# Mutating a nanobody against a DUF6908 domain-containing protein

The target is a DUF6908 domain-containing protein.

Target sequence: MSAKTIYKTLAPFFDAVDGTEEKALKFTAPGYMDLCIEALGYNDHEGRPVYSVAHYGEQNGDLMRDPDVTMGVDRETGTVEPLTYQNDYIGHYWEVYTDFVDGKPTKYYPAMKKDLAAMVTAWAKNIKAQGFNPAVHA

Starting nanobody, numbered sequentially along the chain: DVQLVESGGGLVQPGGSLRLSCVASGFTFSDYFMGWVRQAPGKGLEWVSEIYLVGSTAYADSVKGRFAISRDNAKNTLYLQMNRLKPEDTAVYYCARGEFGQGGLRYAGQGTQVTVSS

The two are predicted to dock like this:
């Protein structure tokens, strides 16, 4: 399952972030963009703490998300669900859940949910293969 | 090695159509989002379109409503249907594989020339 696979790889990074006062860390691996992870300080509609996971590039002096994906993390079930996607190089922004009433979404996008989960699963595999380590950060 | 081989370009009059193809090898095609970039004479690369793993798509404003990206995972092939072509669409078109943290898309092929001219 994509949600369990994402959790297995990223949970140690979320744990490292939680251990800091700032609730944010910049993880490093030689030859790759830094991996920036931040606990955003709120829960999603299922009560899951939300984290931002991102790489940043630079274009003409502007910081460019490549990408920035927010994720709901469920430590009880050992799962991660991507919630939003932003890529500044292509001007693209996705929200999986929309039209909130009383903190609950009334609309969601099934194809986008599947695509984002698949993309983040591949990203997590690359993060591991590229040598990112939750103990190695700036 | 990653190989991306583009085809289907040519000379076409304004208002005409072309369908570009890109055959991929050297990686598991279905595991990557794919896209098209183009380079007009004397210009830098311009992002055109992307298609994601289960079929979500995105387009540059300049081509929305005229171009349609698609993929066939069984054939390791990416497509770009280009309709209502304009002279400003004249460029070499490159097929590209998606890479997070690399500035978006990475291309590797020779591209295919599209020329839109009266």
């Amino acid at each position: 399952m994509s949600a369990k696979t994402i959790y297995k790889t990223l949970a140690p990074f979320f744990d490292a972030v939680d251990g800091t006062e700032e609730k944010a860390l910049k993880f490093t691996a030689p030859g790759y963009m830094d991996l920036c992870i931040e606990a955003l300080g709120y829960n999603d509609h299922e009560g899951r703490p939300v984290y931002s996971v991102a790489h940043y590039g630079e274009q003409n002096g502007d910081l460019m998300r490549d990408p920035d994906v927010t994720m709901g993390v469920d430590r009880e079930t050992g799962t991660v669900e991507p919630l939003t996607y932003q890529n500044d190089y292509i001007g693209h922004y996705w929200e999986v859940y929309t039209d909130f009433v009383d903190g609950k979404p009334t609309k969601y996008y099934p194809a986008m949910k599947k695509d984002l989960a698949a993309m983040v699963t591949a990203w997590a595999k690359n993060i591991k293969a590229q040598g990112f380590n939750p103990a190695v950060h700036a | 090695d990653v190989q991306l081989v583009e085809s289907g370009g040519g000379l076409v009059q304004p208002g005409g159509s072309l369908r570009l193809s890109c055959v991929a090898s050297g990686f598991t095609f279905s595991d990557y989002f794919m896209g098209w970039v183009r380079q007009a004479p004397g210009k830098g690369l311009e992002w055109v379109s992307e298609i994601y793993l289960v079929g979500s798509t995105a387009y540059a404003d300049s081509v929305k409503g005229r171009f349609a990206i698609s993929r066939d995972n069984a054939k390791n092939t990416l497509y770009l249907q280009m309709n209502r072509l304009k002279p400003e669409d004249t460029a070499v078109y490159y097929c590209a594989r998606g890479e997070f943290g690399q500035g978006g898309l990475r291309y590797a092929g020779q591209g295919t020339q599209v020329t839109v001219s009266s």

All structures and outcomes here are computed predictions, and none has been confirmed by experiment.

## F33S

What happens when the binder takes F33S, in its CDR1 loop?

The mutation is predicted to be neutral. F33 rests against target M119, whereas the small serine keeps no lasting contact with the target. That packing therefore seems to contribute little, perhaps because binder Y52 and F100 also cover M119. The starting nanobody remains the working design.

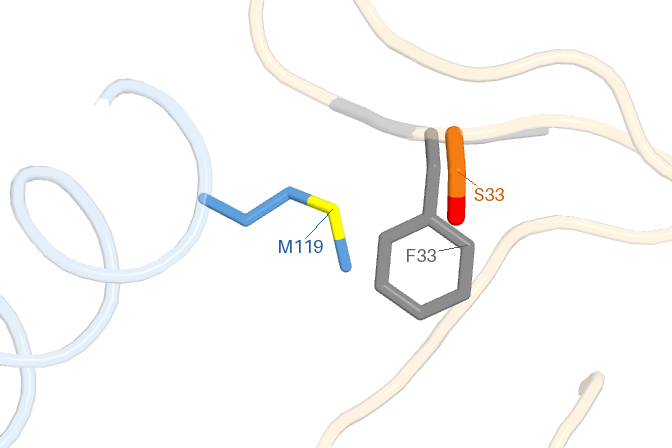
F33S beside target M119, with the old side chain in gray, the new one in orange and the target residue in blue. Dashes in these pictures mark polar contacts in a single prediction; the text goes by what most predictions agree on, which may be fewer bonds.

## Y52Q

How does the binder fare with Y52Q, in CDR2?

This mutant comes out behind in the prediction and is set aside. Y52 lies against target W94, D115 and M119, and with glutamine there the nanobody can no longer be placed reliably. A flexible, polar amide is probably a poor substitute for a ring next to tryptophan and methionine.

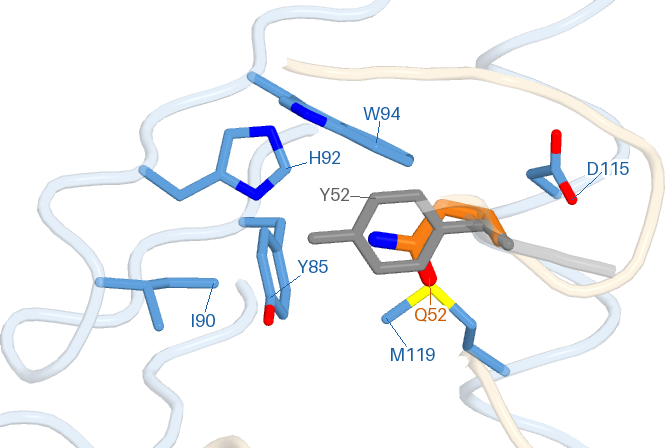
Y52Q among target Y85, I90, H92, W94, D115 and M119.

## Y52R

What is the effect of Y52R on the working design?

It is predicted to be strongly deleterious, so tyrosine stays. Arginine might seem a natural partner for nearby target D115, but no convincing complex emerges. The tyrosine also touches target W94 and M119, and burying a charge against those nonpolar surfaces may cost more than a salt bridge could repay.

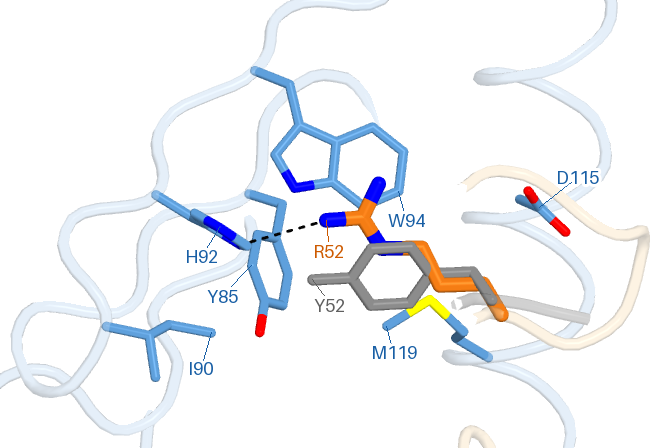
Y52R with surrounding target residues, including W94, D115 and M119.

## Y52I and G55S

What follows from making Y52I and G55S together in CDR2?

The pair comes out behind in the prediction and is dropped. In the working design, binder Y52 meets target W94, D115 and M119, while binder G55 only grazes D115. The mutant's position on the target is uncertain. Isoleucine lacks the flat ring and serine may restrict a turn that glycine allows, so either could be responsible.

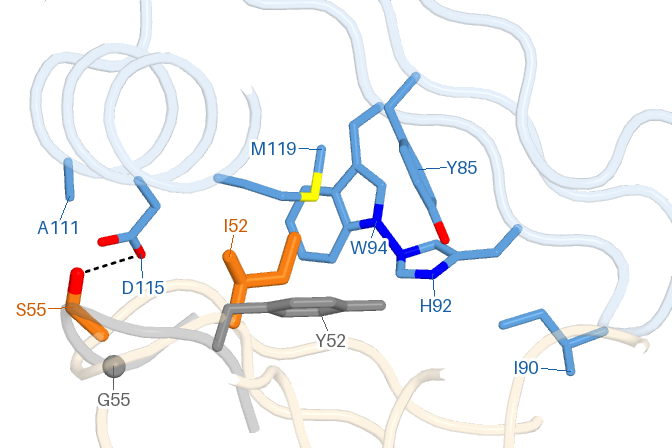
Y52I and G55S near target W94, A111, D115 and M119.

## L53H

Where does L53H, also in CDR2, leave the binder?

The mutant comes out about level in the prediction, and the working design keeps leucine. Both residues touch target A118 and hydrogen-bond to target D115 through the backbone, an interaction that needs no particular side chain. Histidine also reaches target M119, without any evident gain.

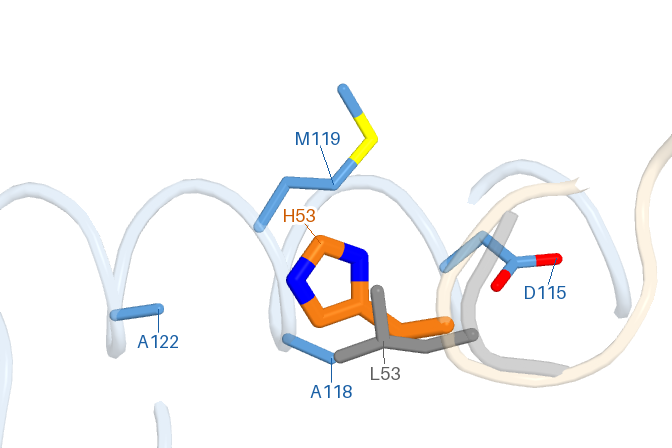
L53H facing target D115, A118, M119 and A122.

## Y52V

How does a binder carrying Y52V compare with the working design?

Valine is predicted to be deleterious and is not kept. The tyrosine's packing against target W94, D115 and M119 gives way to a complex with no well-defined arrangement. Being hydrophobic is apparently not enough here, since a short, branched side chain is unlikely to span the same surface.

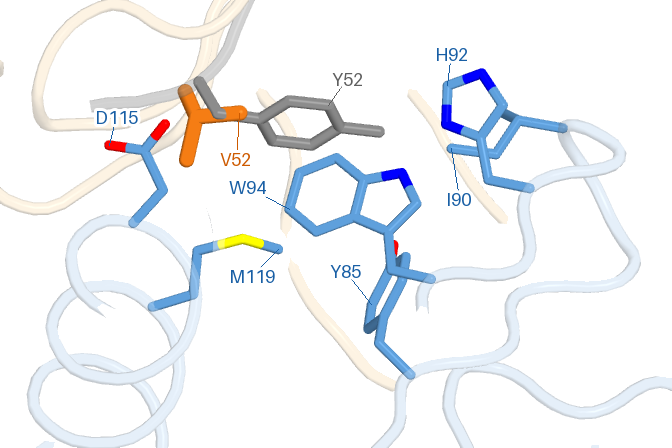
Y52V amid target Y85, I90, H92, W94, D115 and M119.

## A58V

What does A58V do, on the binder strand that leaves CDR2?

It is predicted to be beneficial, and V58 joins the working design. Valine sits against target H92 as alanine does, and its extra bulk may fill the space beside that strand more fully. Elsewhere, binder D31 gains a salt bridge to target K125, and binder L53 picks up a contact with target M119 as binder F33 loses one. Some of the benefit may thus come from a small shift across the interface.

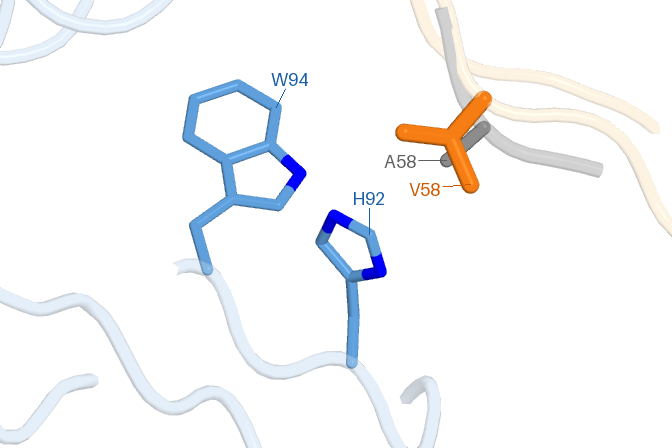
A58V next to target H92 and W94.

## Y52R and E99D

With V58 in place, what comes of combining Y52R with E99D in CDR3?

This mutant comes out far behind in the prediction, and neither mutation is retained. Binder Y52 normally contacts target W94, D115 and M119, and binder E99 hydrogen-bonds to target N126. The mutant has no dependable placement from which to read new contacts. Given its earlier result, Y52R could explain the loss by itself, leaving the effect of the shorter acid unknown.

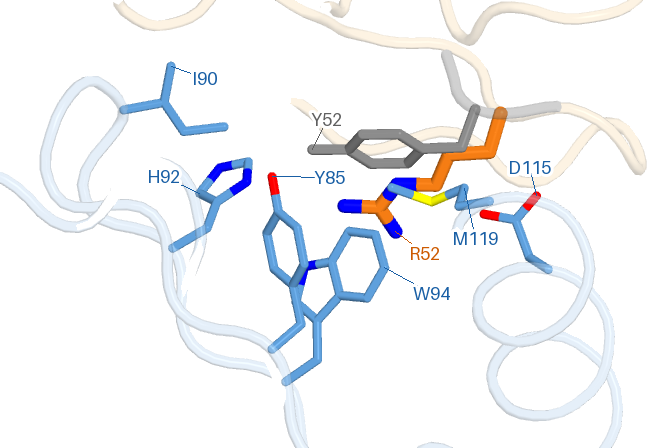
Y52R shown with target Y85, I90, H92, W94, D115 and M119.

## D31V and Y52M

How does the binder respond to D31V in CDR1 together with Y52M?

The combination is predicted to be strongly deleterious and is discarded. It removes both the acid that pairs with target K125 and the ring that lies against target W94, D115 and M119, and the resulting complex is poorly defined. Flexible methionine may be unable to imitate the ring, though the two effects cannot be separated.

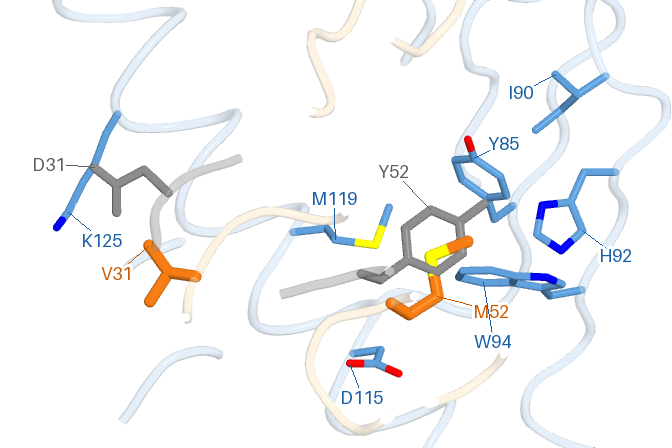
D31V and Y52M with target residues including W94, D115, M119 and K125.

## V54K

What is the result of V54K, at the tip of CDR2?

Lysine comes out ahead in the prediction, so the working design now carries K54 and V58. Like valine, it touches target K114 and D115 and bonds to D115 through its backbone. It also reaches target A118, while binder Y52 loses its contact with D115. No salt bridge appears for the lysine, so the gain may reflect a longer side chain lying along more of the target helix.

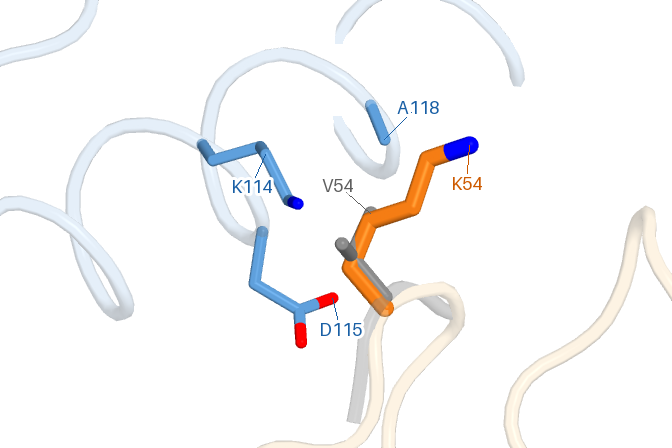
V54K alongside target K114, D115 and A118.

## L53F and S56I

What happens when CDR2 receives both L53F and S56I?

Together they are predicted to be deleterious, and the working design is unchanged. Phenylalanine adds contact with target A122, and isoleucine with target A111 and M112. However, the hydrogen bond from the serine side chain to target D115 disappears, as does the one from binder E99 to target N126. The wider packing may not repay those losses, although this mutant cannot show which mutation is at fault.

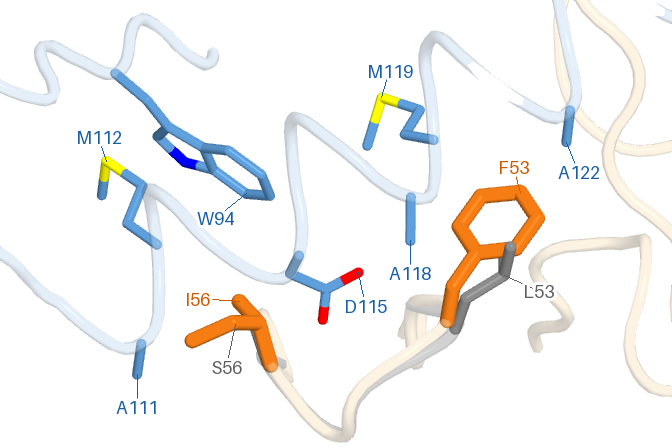
L53F and S56I against target W94, A111, M112, D115, A118, M119 and A122.

## K54V and S56I

How does the binder do when S56I is paired with K54V?

The mutant comes out behind in the prediction and is not adopted. I56 again reaches target A111 and M112 while giving up serine's side-chain bond to target D115. Returning to V54 removes that position's contact with target A118. Undoing the earlier gain from lysine is a plausible cause, so this says little about isoleucine itself.

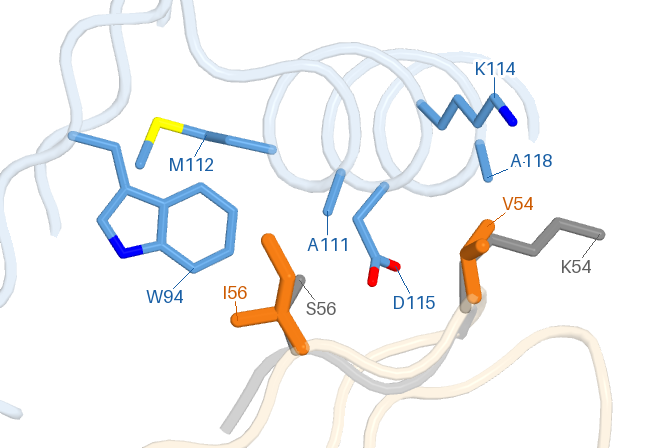
K54V and S56I near target W94, A111, M112, K114, D115 and A118.

## S56I and V58Y

How does the binder do when S56I is paired with V58Y?

This pair is predicted to be beneficial, and both mutations join K54 in the working design. Y58 keeps valine's contact with target H92 and adds a hydrogen bond to target W94. I56 trades serine's side-chain bond to target D115 for packing against target A111 and M112, while its backbone bond persists.

The surroundings adjust as well. Binder E50 gains a hydrogen bond to target H92, binder D31 meets target A122, and binder F33 replaces binder W47 against target I90. Since the other mutants with I56 fall behind, tyrosine is a tempting explanation, but neither mutation is tested alone and the credit belongs to the pair.

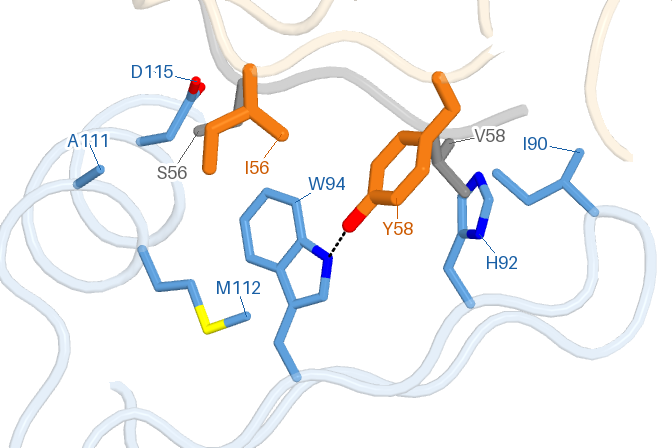
S56I and V58Y with target I90, H92, W94, A111, M112 and D115.

## L53F

What does L53F do by itself in this working design?

It comes out behind in the prediction, so leucine stays. Phenylalanine preserves the backbone bond to target D115 and the contacts with target A118 and M119, and extends to A122. Meanwhile binder I56 loses touch with target A111. The smaller histidine ring is tolerated in the starting design, so phenylalanine may be just bulky enough to nudge the loop out of its preferred position.

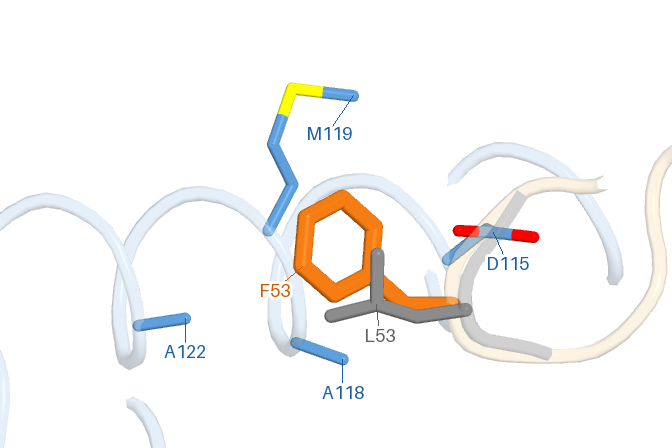
L53F opposite target D115, A118, M119 and A122.

## D31M

What is the outcome of D31M in the binder's CDR1?

Methionine is predicted to be deleterious, and aspartate is retained. D31 touches target A122 and forms a salt bridge with target K125. Methionine reaches both residues but has no charge to offer the lysine, which suggests that the ion pair matters more than simply occupying the space.

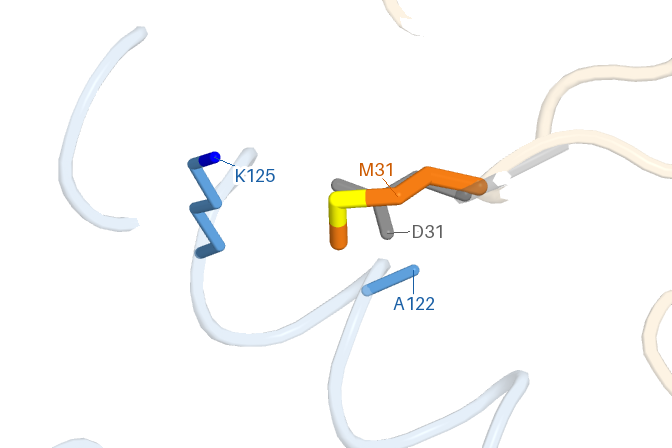
D31M beside target A122 and K125.

## Y52A

How does Y52A affect the binder at this stage?

The mutant comes out far behind in the prediction and is set aside. In the current working design, Y52 hydrogen-bonds to target Y85 and nestles among target Y85, H92, W94 and M119. Alanine touches only target W94 and D115. Binder F33 also loses target I90, although binder E50 gains packing against H92. The tyrosine appears to bridge the target's strands and helix, a distance a methyl group cannot cover.

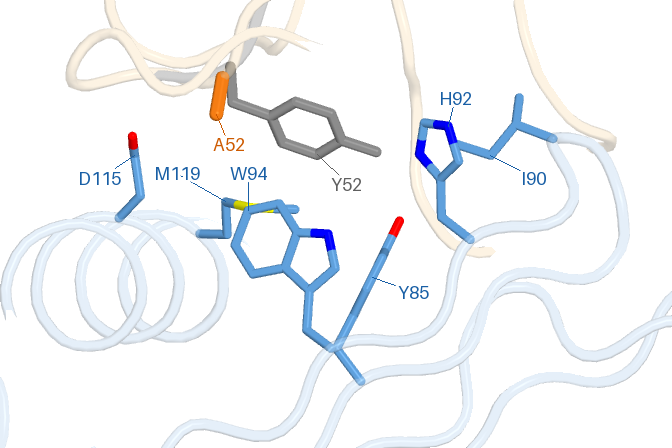
Y52A surrounded by target Y85, I90, H92, W94, D115 and M119.

## E50S and G55Q

What results from E50S, on the binder strand entering CDR2, together with G55Q?

The pair is predicted to be strongly deleterious and is not carried forward. Beforehand, E50 hydrogen-bonds to target H92, and the G55 backbone bonds to target D115. Afterward, the nanobody has no clear seat on the target. Serine may be too short to reach the histidine, or glutamine may strain the glycine turn, but no reliable contacts are available to decide.

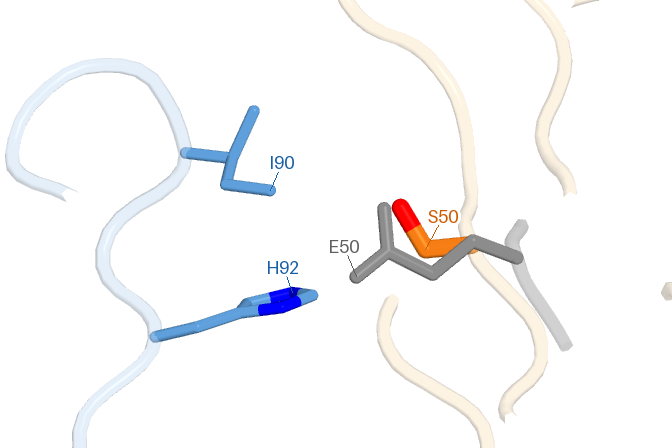
E50S near target I90 and H92.

## D31F

Where does a binder with D31F stand against the working design?

It comes out far behind in the prediction, and D31 stays. Like methionine, phenylalanine touches target A122 and K125 but forfeits aspartate's salt bridge, again pointing to a preference for negative charge. The contacts do not explain why the loss is larger this time.

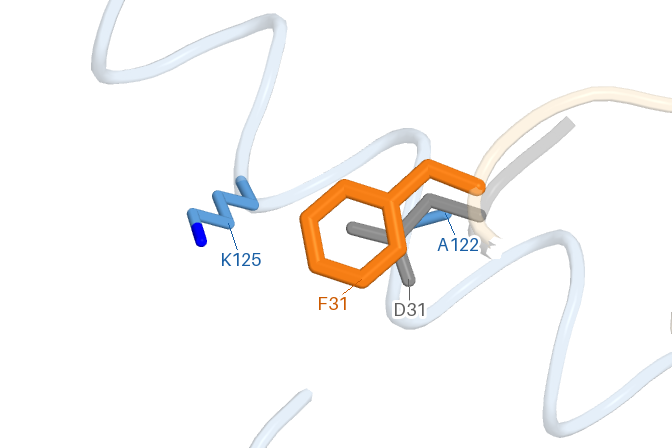
D31F next to target A122 and K125.

## The resulting design

The best design overall carries V54K, S56I and A58Y, the last reached by way of valine. It comes out far ahead of the starting nanobody in the prediction, and its interface is modelled with confidence.

Final sequence: DVQLVESGGGLVQPGGSLRLSCVASGFTFSDYFMGWVRQAPGKGLEWVSEIYLKGITYYADSVKGRFAISRDNAKNTLYLQMNRLKPEDTAVYYCARGEFGQGGLRYAGQGTQVTVSS

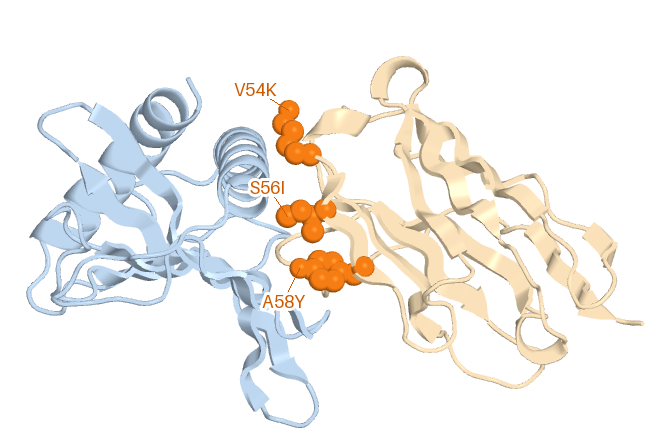
The whole final complex, with the target in pale blue, the binder in pale orange and the side chains that differ from the start as orange spheres.

## What this target wants from a binder

The predictions favor tyrosine at binder position 52, where its ring lies among target Y85, H92, W94 and M119 and it hydrogen-bonds to Y85. Every mutant that replaces it falls behind, whether with a small, aliphatic, polar or charged residue. Other aromatic residues are untested.

They also favor a CDR2 loop whose backbone, from position 53 to 56, hydrogen-bonds to target D115. A moderately sized residue such as leucine suits position 53, and lysine does better than valine at 54. I56 and Y58 are favored as a pair, with the isoleucine against target W94, A111 and M112 and the tyrosine engaging H92 and W94. Binder E50 and G55 are prudent to keep, though each is changed only alongside another mutation.

Outside CDR2, the predictions favor an acid at binder position 31, opposite target K125. In CDR3, F100 lies against target P67, Y85, M119 and W123, and the binder backbone from G101 to G103 bonds to target D66. These contacts appear in both the starting and final designs, but no mutation tests them. Binder position 33 tolerates serine, at least in the starting design.

The changes to avoid, according to the predictions, are removing the Y52 ring, exchanging the charge at 31 for a hydrophobic side chain, and placing phenylalanine at 53, where touching more of the target does not improve predicted binding.